We start with a 63-residue minibinder sitting against a bacterial MaoC family dehydratase. Its second strand pairs with a strand of the target, its second helix lies across the target's helices, and its tail folds alongside.

The target: MATLWAKSVSFESVQVGDDLPILVKHESQASIDNYAKYASTAPKAGWSNLHTDKEYAAQGIFGGTVNMGVATVAYVAELLEKAFSIRDINAKGSTLKMRATEPFREGDTVTFTGQVTGKQVVDGTNLVECEITGVNQRSQTIARANASIVLST

The starting binder: MTVEEALEKYVKYFKENKEEIKIYEDEDGNPVFELEADSPAMKLIQLANHLFHKGRVPKYLLE

Co-folded model of the target and the binder:
Amino acid sequence: MATLWAKSVSFESVQVGDDLPILVKHESQASIDNYAKYASTAPKAGWSNLHTDKEYAAQGIFGGTVNMGVATVAYVAELLEKAFSIRDINAKGSTLKMRATEPFREGDTVTFTGQVTGKQVVDGTNLVECEITGVNQRSQTIARANASIVLST
Amino acid sequence: MTVEEALEKYVKYFKENKEEIKIYEDEDGNPVFELEADSPAMKLIQLANHLFHKGRVPKYLLE
């Protein structure tokens, strides 16, 4: 069992059960607001004029829960960037699915871990499949994600 | 392209293609976020993360 790192990962060397690197995130209201600002595509009506705190985050273009989900997607992607090149992560055919299983709030510390759950060749395309989980400081799973990465190396 | 131009491009595209992020509830009521990684929505999410948490932006996101 090995840990995947972007600078050395190859389809030949990847094995089911290999680990992804670990990512620890300390969530803050400022971070949540940042994602709401950029990912919301800043809706004029709901974003700028309510509050700069929890209610503002809840009123973003995606809604509060959706804005927290966007942040979690960003963190899953950041974990994947440790294991794979960003070009592979964003390649046509690569996919990401994230399930938010508990609230992820400001002040939380969440540890993201993951493993390779499959590898396959589909129409000449090398796919590596991963499962990722985020667990908060209270041992609650706040996210489960599945990624399929087109691996060019 | 500049960071500002990339933000405007991805924001505009996302608004025009609202369904790039599939958001629904599973059987237990948990929100599910599903997206193609080759999408402006994904690139916008990553760009925001890099700007806020990393301090620099991969050139790929600006292409």
């Amino acid at each position: 069992m090995a840990t995947l790192w972007a600078k050395s990962v190859s389809f030949e060397s990847v094995q089911v059960g290999d680990d992804l690197p670990i990512l620890v995130k300390h969530e803050s209201q400022a971070s949540i607001d940042n994602y709401a600002k950029y990912a919301s595509t800043a809706p004029k009506a709901g974003w700028s004029n309510l509050h700069t705190d929890k209610e503002y985050a809840a009123q973003g273009i995606f809604g509060g829960t959706v804005n927290m989900g966007v942040a979690t997607v960003a963190y899953v992607a950041e974990l994947l960037e440790k294991a794979f090149s960003i070009r592979d992560i964003n390649a046509k055919g690569s996919t990401l699915k994230m399930r938010a299983t508990e609230p992820f709030r400001e002040g939380d510390t969440v540890t993201f871990t993951g493993q390779v759950t499959g590898k396959q060749v589909v129409d000449g395309t090398n796919l590596v499949e991963c499962e990722i989980t985020g667990v908060n400081q209270r041992s609650q799973t706040i996210a489960r994600a599945n990624a399929s990465i087109v691996l060019s190396t | 392209m500049t960071v500002e131009e990339a933000l405007e491009k991805y924001v505009k595209y996302f608004k025009e293609n609202k369904e790039e992020i599939k958001i629904y509830e599973d059987e237990d009521g948990n929100p599910v976020f599903e997206l193609e990684a080759d999408s402006p929505a994904m690139k916008l999410i990553q760009l925001a993360n890099h700007l806020f948490h990393k301090g620099r932006v991969p050139k790929y996101l600006l292409e």

Every structure and binding effect here is computed, and none is measured. The binder's P31, F33 and L35 make backbone hydrogen bonds to the target's A100, M98 and L96. On the helix, binder I45 covers the target's V70, V73 and A74, while binder N49, H50 and K54 meet the target's acidic pair, E78 and E81. This design is the current lead as we begin.

Our first step edits the binder with A37L and K59I, and predicted binding parallels the current lead. In the loop after the second strand, the leucine reaches the target's I89, T95 and L96, beyond the alanine's contacts. Binder position 59 stays clear of the target either way. The added contact brings no evident gain in this pairing, and neither edit is kept.

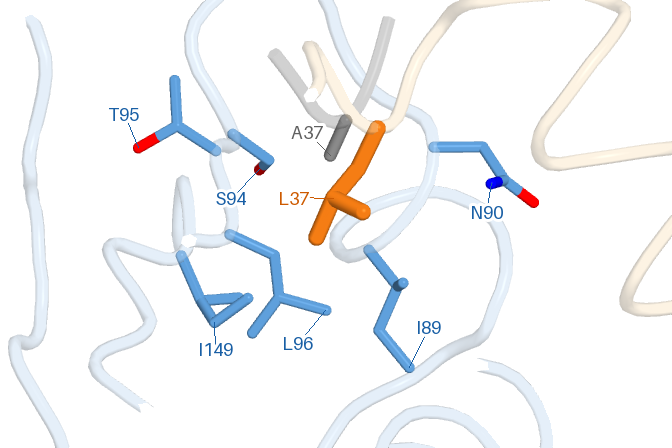
A37L near target I89, S94 and L96, with the old side chain gray, the new one orange and target residues blue. Dashes in these pictures mark polar contacts in a single prediction; the discussion ignores those that don't recur across predictions.

Next come D38K, F52M and H53D, and predicted affinity falls. Binder position 38 still touches target K92, and the methionine trades target A30 for Y35 and Y38. The binder's histidine had rested against target K25, Y35 and Y75. Aspartate gives that up and puts a negative charge near target E78, which loses its salt bridge to binder K54. Repulsion is plausible, though three edits share the result.

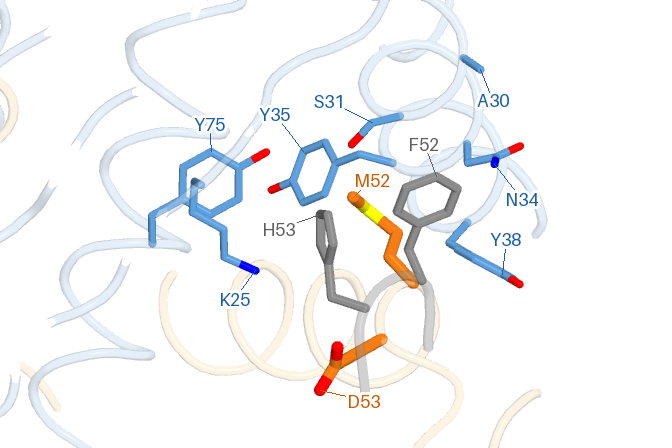
F52M and H53D among target K25, S31, Y35 and Y75.

With D38S, I45T and Q46K, the prediction is impaired binding. The loop serine shifts from target K92 to N90. On the helix, threonine hydrogen-bonds to the backbone of target V70 but lets go of V73, and lysine forms a salt bridge with target E81 as binder H50 loses its bond there. The new polar contacts may not repay what they displace.

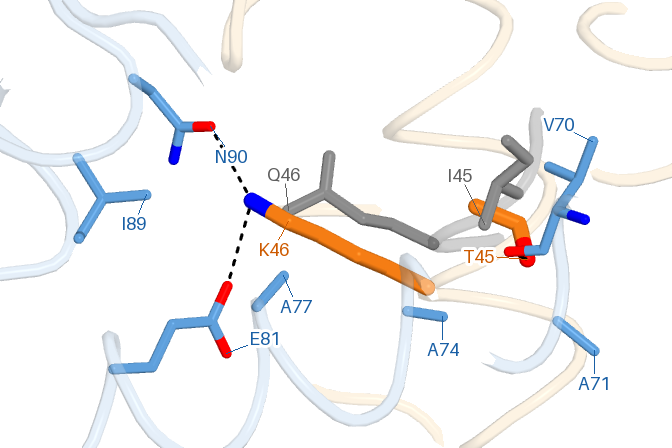
Q46K and I45T with target V70, A74, E81 and N90.

The variant with N30E and N49E is predicted to underperform the current lead. The strand glutamate gains a salt bridge to target R99. The helix glutamate replaces an asparagine that hydrogen-bonded to target Y35 and E78, and sets like charges side by side at E78, the likelier source of trouble.

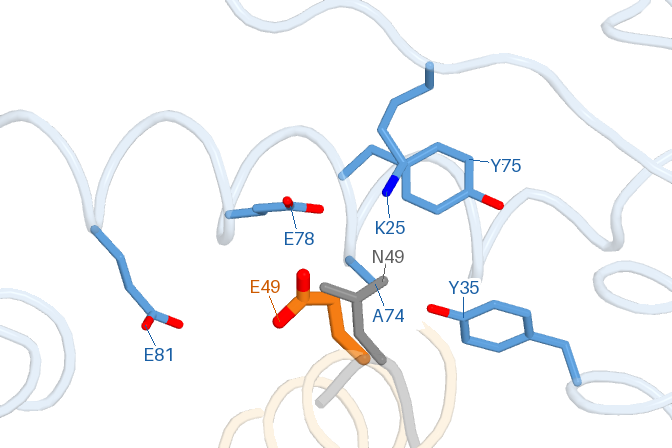
N49E beside target Y35, A74 and E78.

For D26N with E63Y, computed affinity drops. Each edit removes an acid that paired with a target arginine: binder D26, on the first strand, with R99, and binder E63, at the tail's tip, with R87. The asparagine only grazes R99 and the tyrosine finds no lasting partner. Either lost salt bridge could account for it.

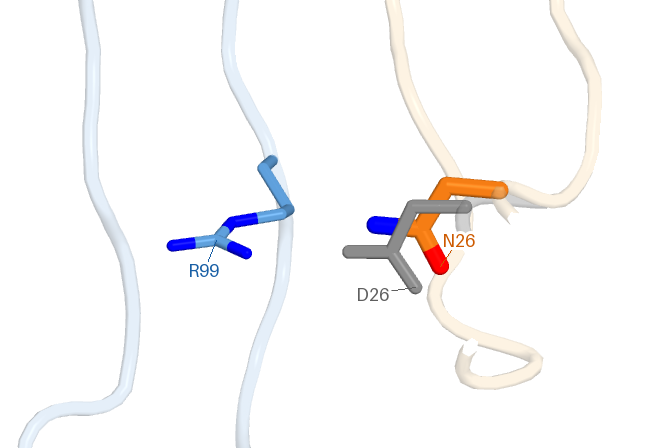
D26N next to target R99.

K15E and H53G give weaker modelled binding. Position 15, on the binder's first helix, merely brushes target T41 before and after. Glycine at 53 abandons the histidine's contacts with target K25, S31, Y35 and Y75, and it also tends to loosen helices. That site seems to need a side chain to fill it.

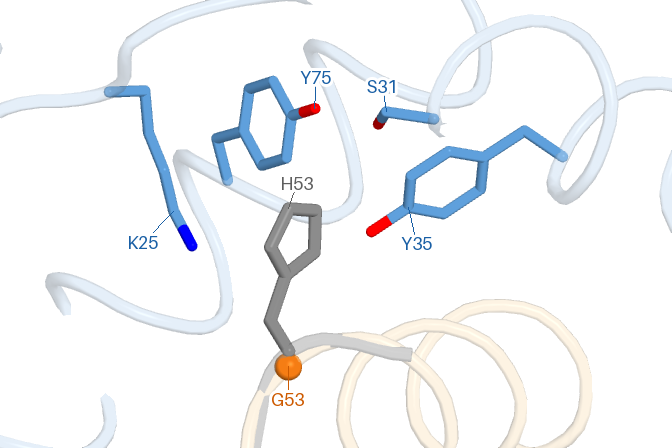
H53G with target K25, S31, Y35 and Y75.

Now L35I, alone, is predicted to outperform the current lead, and it takes over. The backbone hydrogen bond to target L96 survives, while the side chain's contact moves from L96 to target V73. Isoleucine branches close to the backbone and is well suited to strands, so it may steady the pairing.

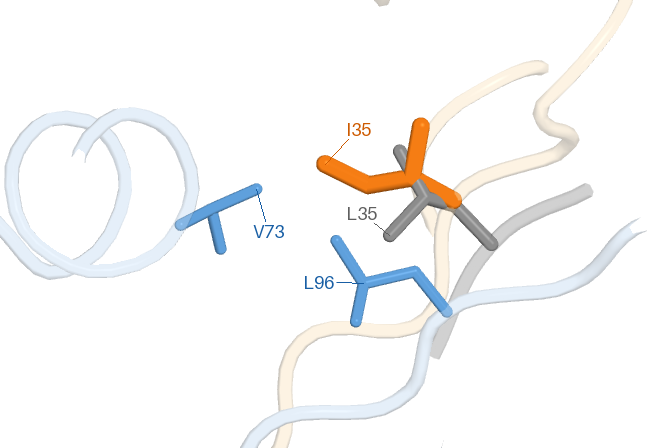
L35I with target V73 and L96.

For L7I and Q46R, expected affinity goes down. Binder position 7, on the first helix, touches target Y38 either way. The arginine keeps the glutamine's hydrogen bond to target N90 and adds a salt bridge to E81, but the binder's tail loses contact with target I86, R87 and N90 at P58 and Y60. As with lysine, a long cation here may unsettle its neighbours.

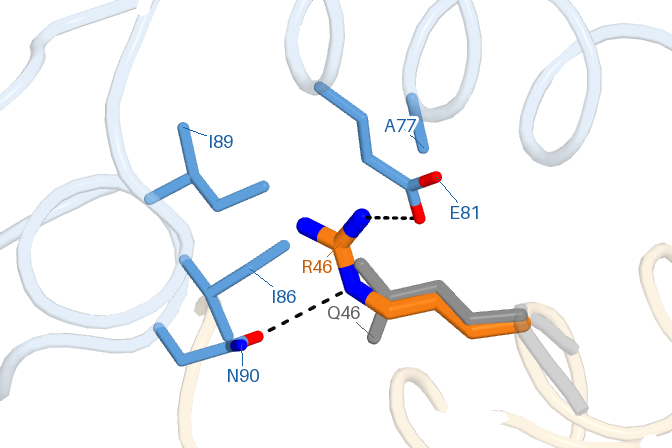
Q46R among target E81, I86, I89 and N90.

The calculation for F14N and Y24D points to impaired binding. On the binder's first helix, phenylalanine lay against target A39, whereas asparagine touches P43. On the first strand, aspartate loses the tyrosine's faint contact with target K97. These small contact changes explain little, though losing two aromatic rings might weaken the binder's own fold.

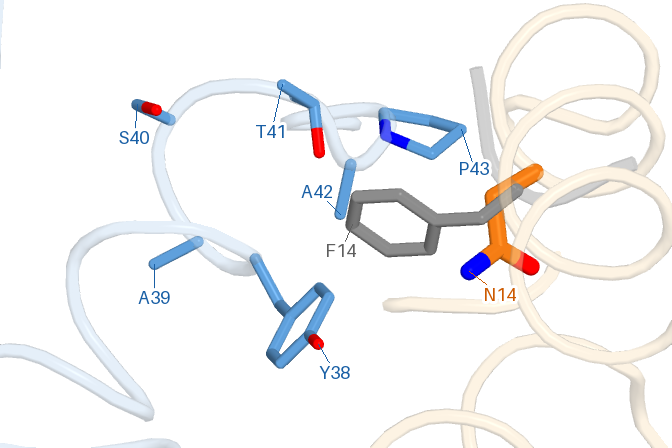
F14N near target A39 and P43.

I45K, by itself, is predicted to underperform the current lead by a wide margin. The lysine still reaches target V70, but leaves A74 for Y35. This part of the binder's helix covers a nonpolar patch, and burying a charge there is probably costly. The earlier threonine variant fits the same preference for a hydrophobic side chain.

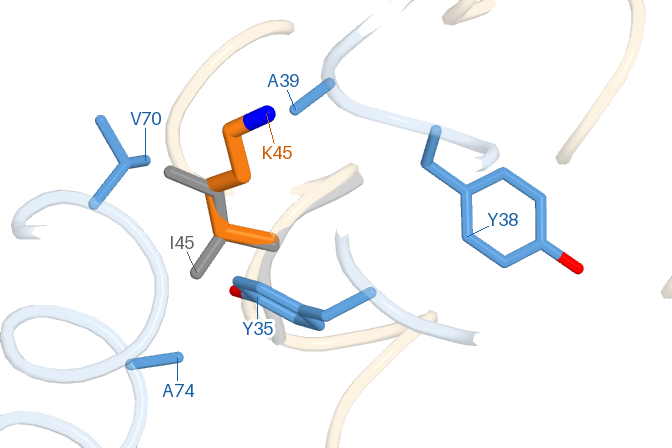
I45K with target Y35, V70 and A74.

With N49A, predicted affinity declines. Alanine can make neither of the asparagine's hydrogen bonds to target Y35 and E78, and it scarcely reaches Y35 or A74. Together with the glutamate variant, this suggests that the site prefers a neutral side chain able to donate a hydrogen bond.

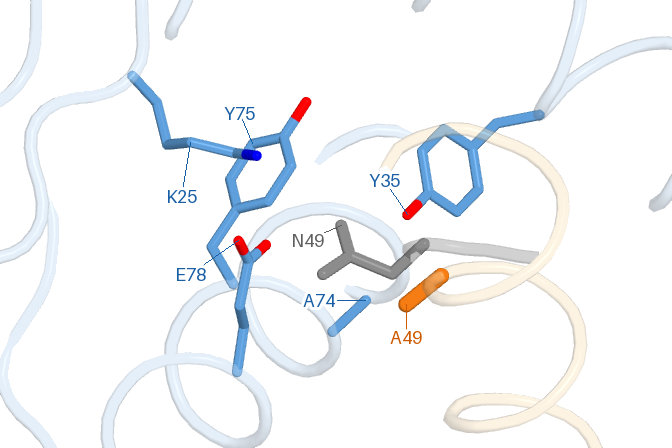
N49A beside target Y35, A74 and E78.

For E63A, the forecast is weaker binding. The binder's last residue loses its salt bridge to target R87, and alanine offers nothing in its place. With this edit isolated, we can infer that even a charge pair at the end of the tail contributes.

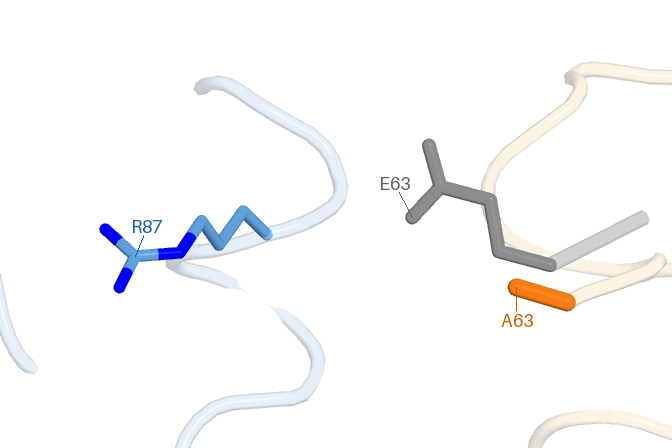
E63A near target R87.

The variant carrying E19D, F33Y and A48V is predicted to outperform the current lead and replaces it. Binder position 19 stays off the interface. The tyrosine preserves the phenylalanine's contacts with target G69, V73 and M98, and extends to H51 and V70. On the helix, valine stays against target Y35 and Y38, though the backbone bond to N34 goes. Fuller packing may be the reason, but we cannot credit any one edit.

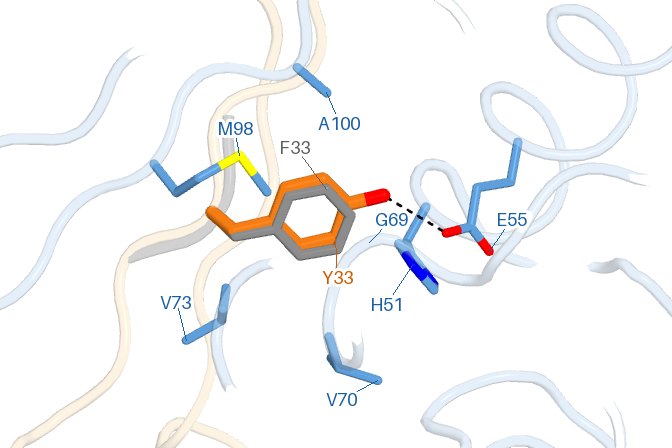
F33Y among target H51, G69, V70, V73 and M98.

For E34L, I35T and P58N, computed affinity falls steeply, and the binder can no longer be placed reliably on the target. Beforehand, binder E34 lay against target K97, binder I35 paired with target L96, and binder P58 skimmed target E81 and I86. Two edits alter the pairing strand, which makes it a suspect, but there are no trustworthy new contacts to test that.

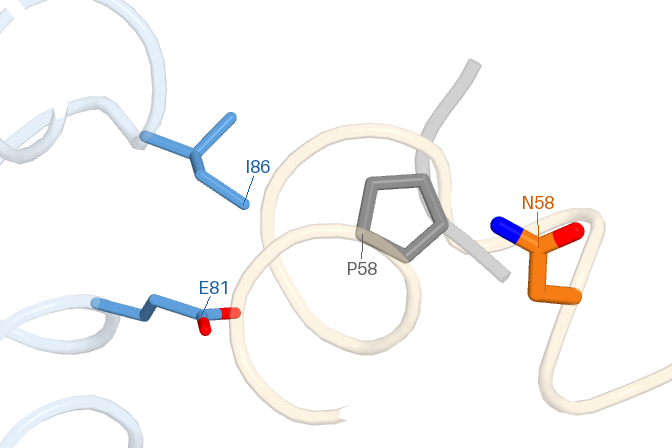
P58N near target E81 and I86, with the variant laid onto the earlier design's pose.

Y33F, A37E and E63D give sharply impaired predicted binding. Returning to phenylalanine gives up its contacts with target H51 and V70. The loop glutamate gains hydrogen bonds to the backbone of target G93 and S94, but brings a charge near the nonpolar spot that leucine reached earlier. The shorter acid at the tail loses the salt bridge to target R87. All three could contribute.

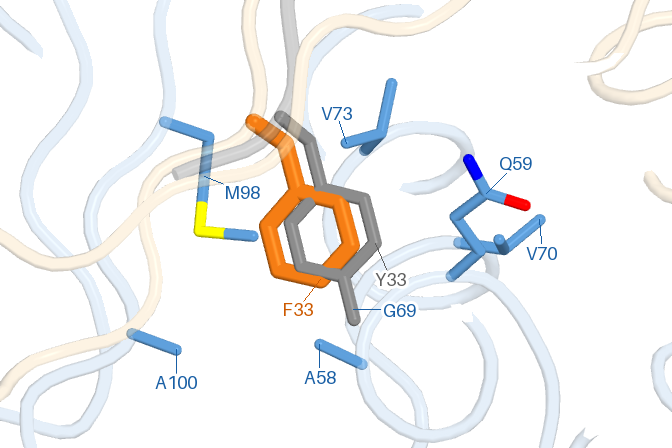
Y33F with target G69, V70, V73 and M98.

A37L with H53M is predicted to outperform the current lead, and both edits are carried forward. Leucine again spreads over target I89, S94, T95 and L96. Methionine gives up the histidine's hydrogen bonds to target K25, S31 and Y75 but touches all three, suggesting that filling this site matters more than bonding to it. Leucine brought no clear gain earlier, though with a different partner edit and background, so the credit remains shared.

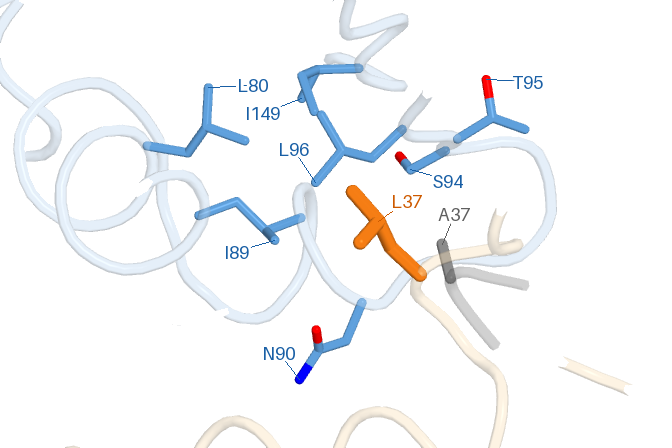
A37L among target I89, S94, T95 and L96.

For P31S and Y60M, expected affinity falls. Serine keeps the backbone hydrogen bond to target A100 but loses the proline's snug contact with it. In the tail, methionine touches target I86, R87 and N90, yet cannot make the tyrosine's hydrogen bond to E81. Either loss might matter, and neither edit is kept.

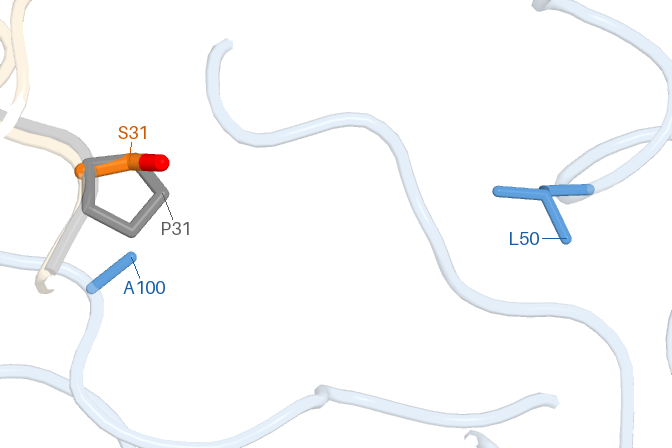
P31S near target L50 and A100.

The best design overall therefore carries E19D, F33Y, L35I, A37L, A48V and H53M. Its modelled interface is confident, and its predicted binding is far better than the start's.

Its sequence: MTVEEALEKYVKYFKENKDEIKIYEDEDGNPVYEIELDSPAMKLIQLVNHLFMKGRVPKYLLE

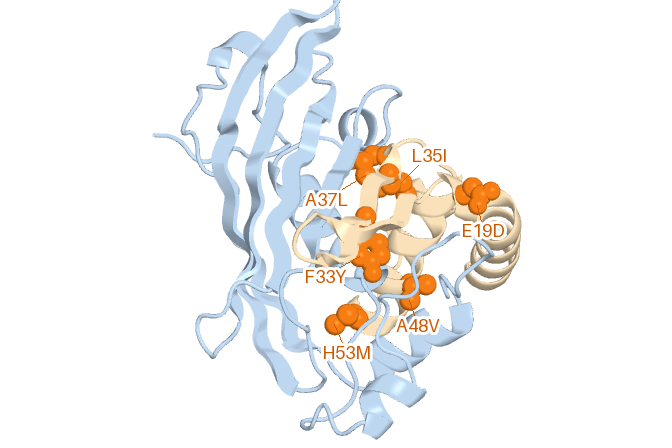
The final complex, with the target pale blue, the binder pale orange and side chains that differ from the start as orange spheres.

So what does this target want? The predictions favor a binder strand paired with target L96, M98 and A100, with isoleucine at binder position 35 and a hydrophobic side chain at 45, over target V70 and A74. From edits made in groups, they more tentatively favor proline at binder 31, tyrosine at 33 and 60, leucine at 37, valine at 48 and methionine at 53.

Around that core, they favor a neutral hydrogen-bond donor at binder 49 facing target E78, glutamate at binder 63 for target R87, and probably aspartate at binder 26 for target R99. They disfavor a charge on the nonpolar patch, acids beside target E78, long cations at binder 46, and trimming binder 49 or 53 until it no longer reaches the target.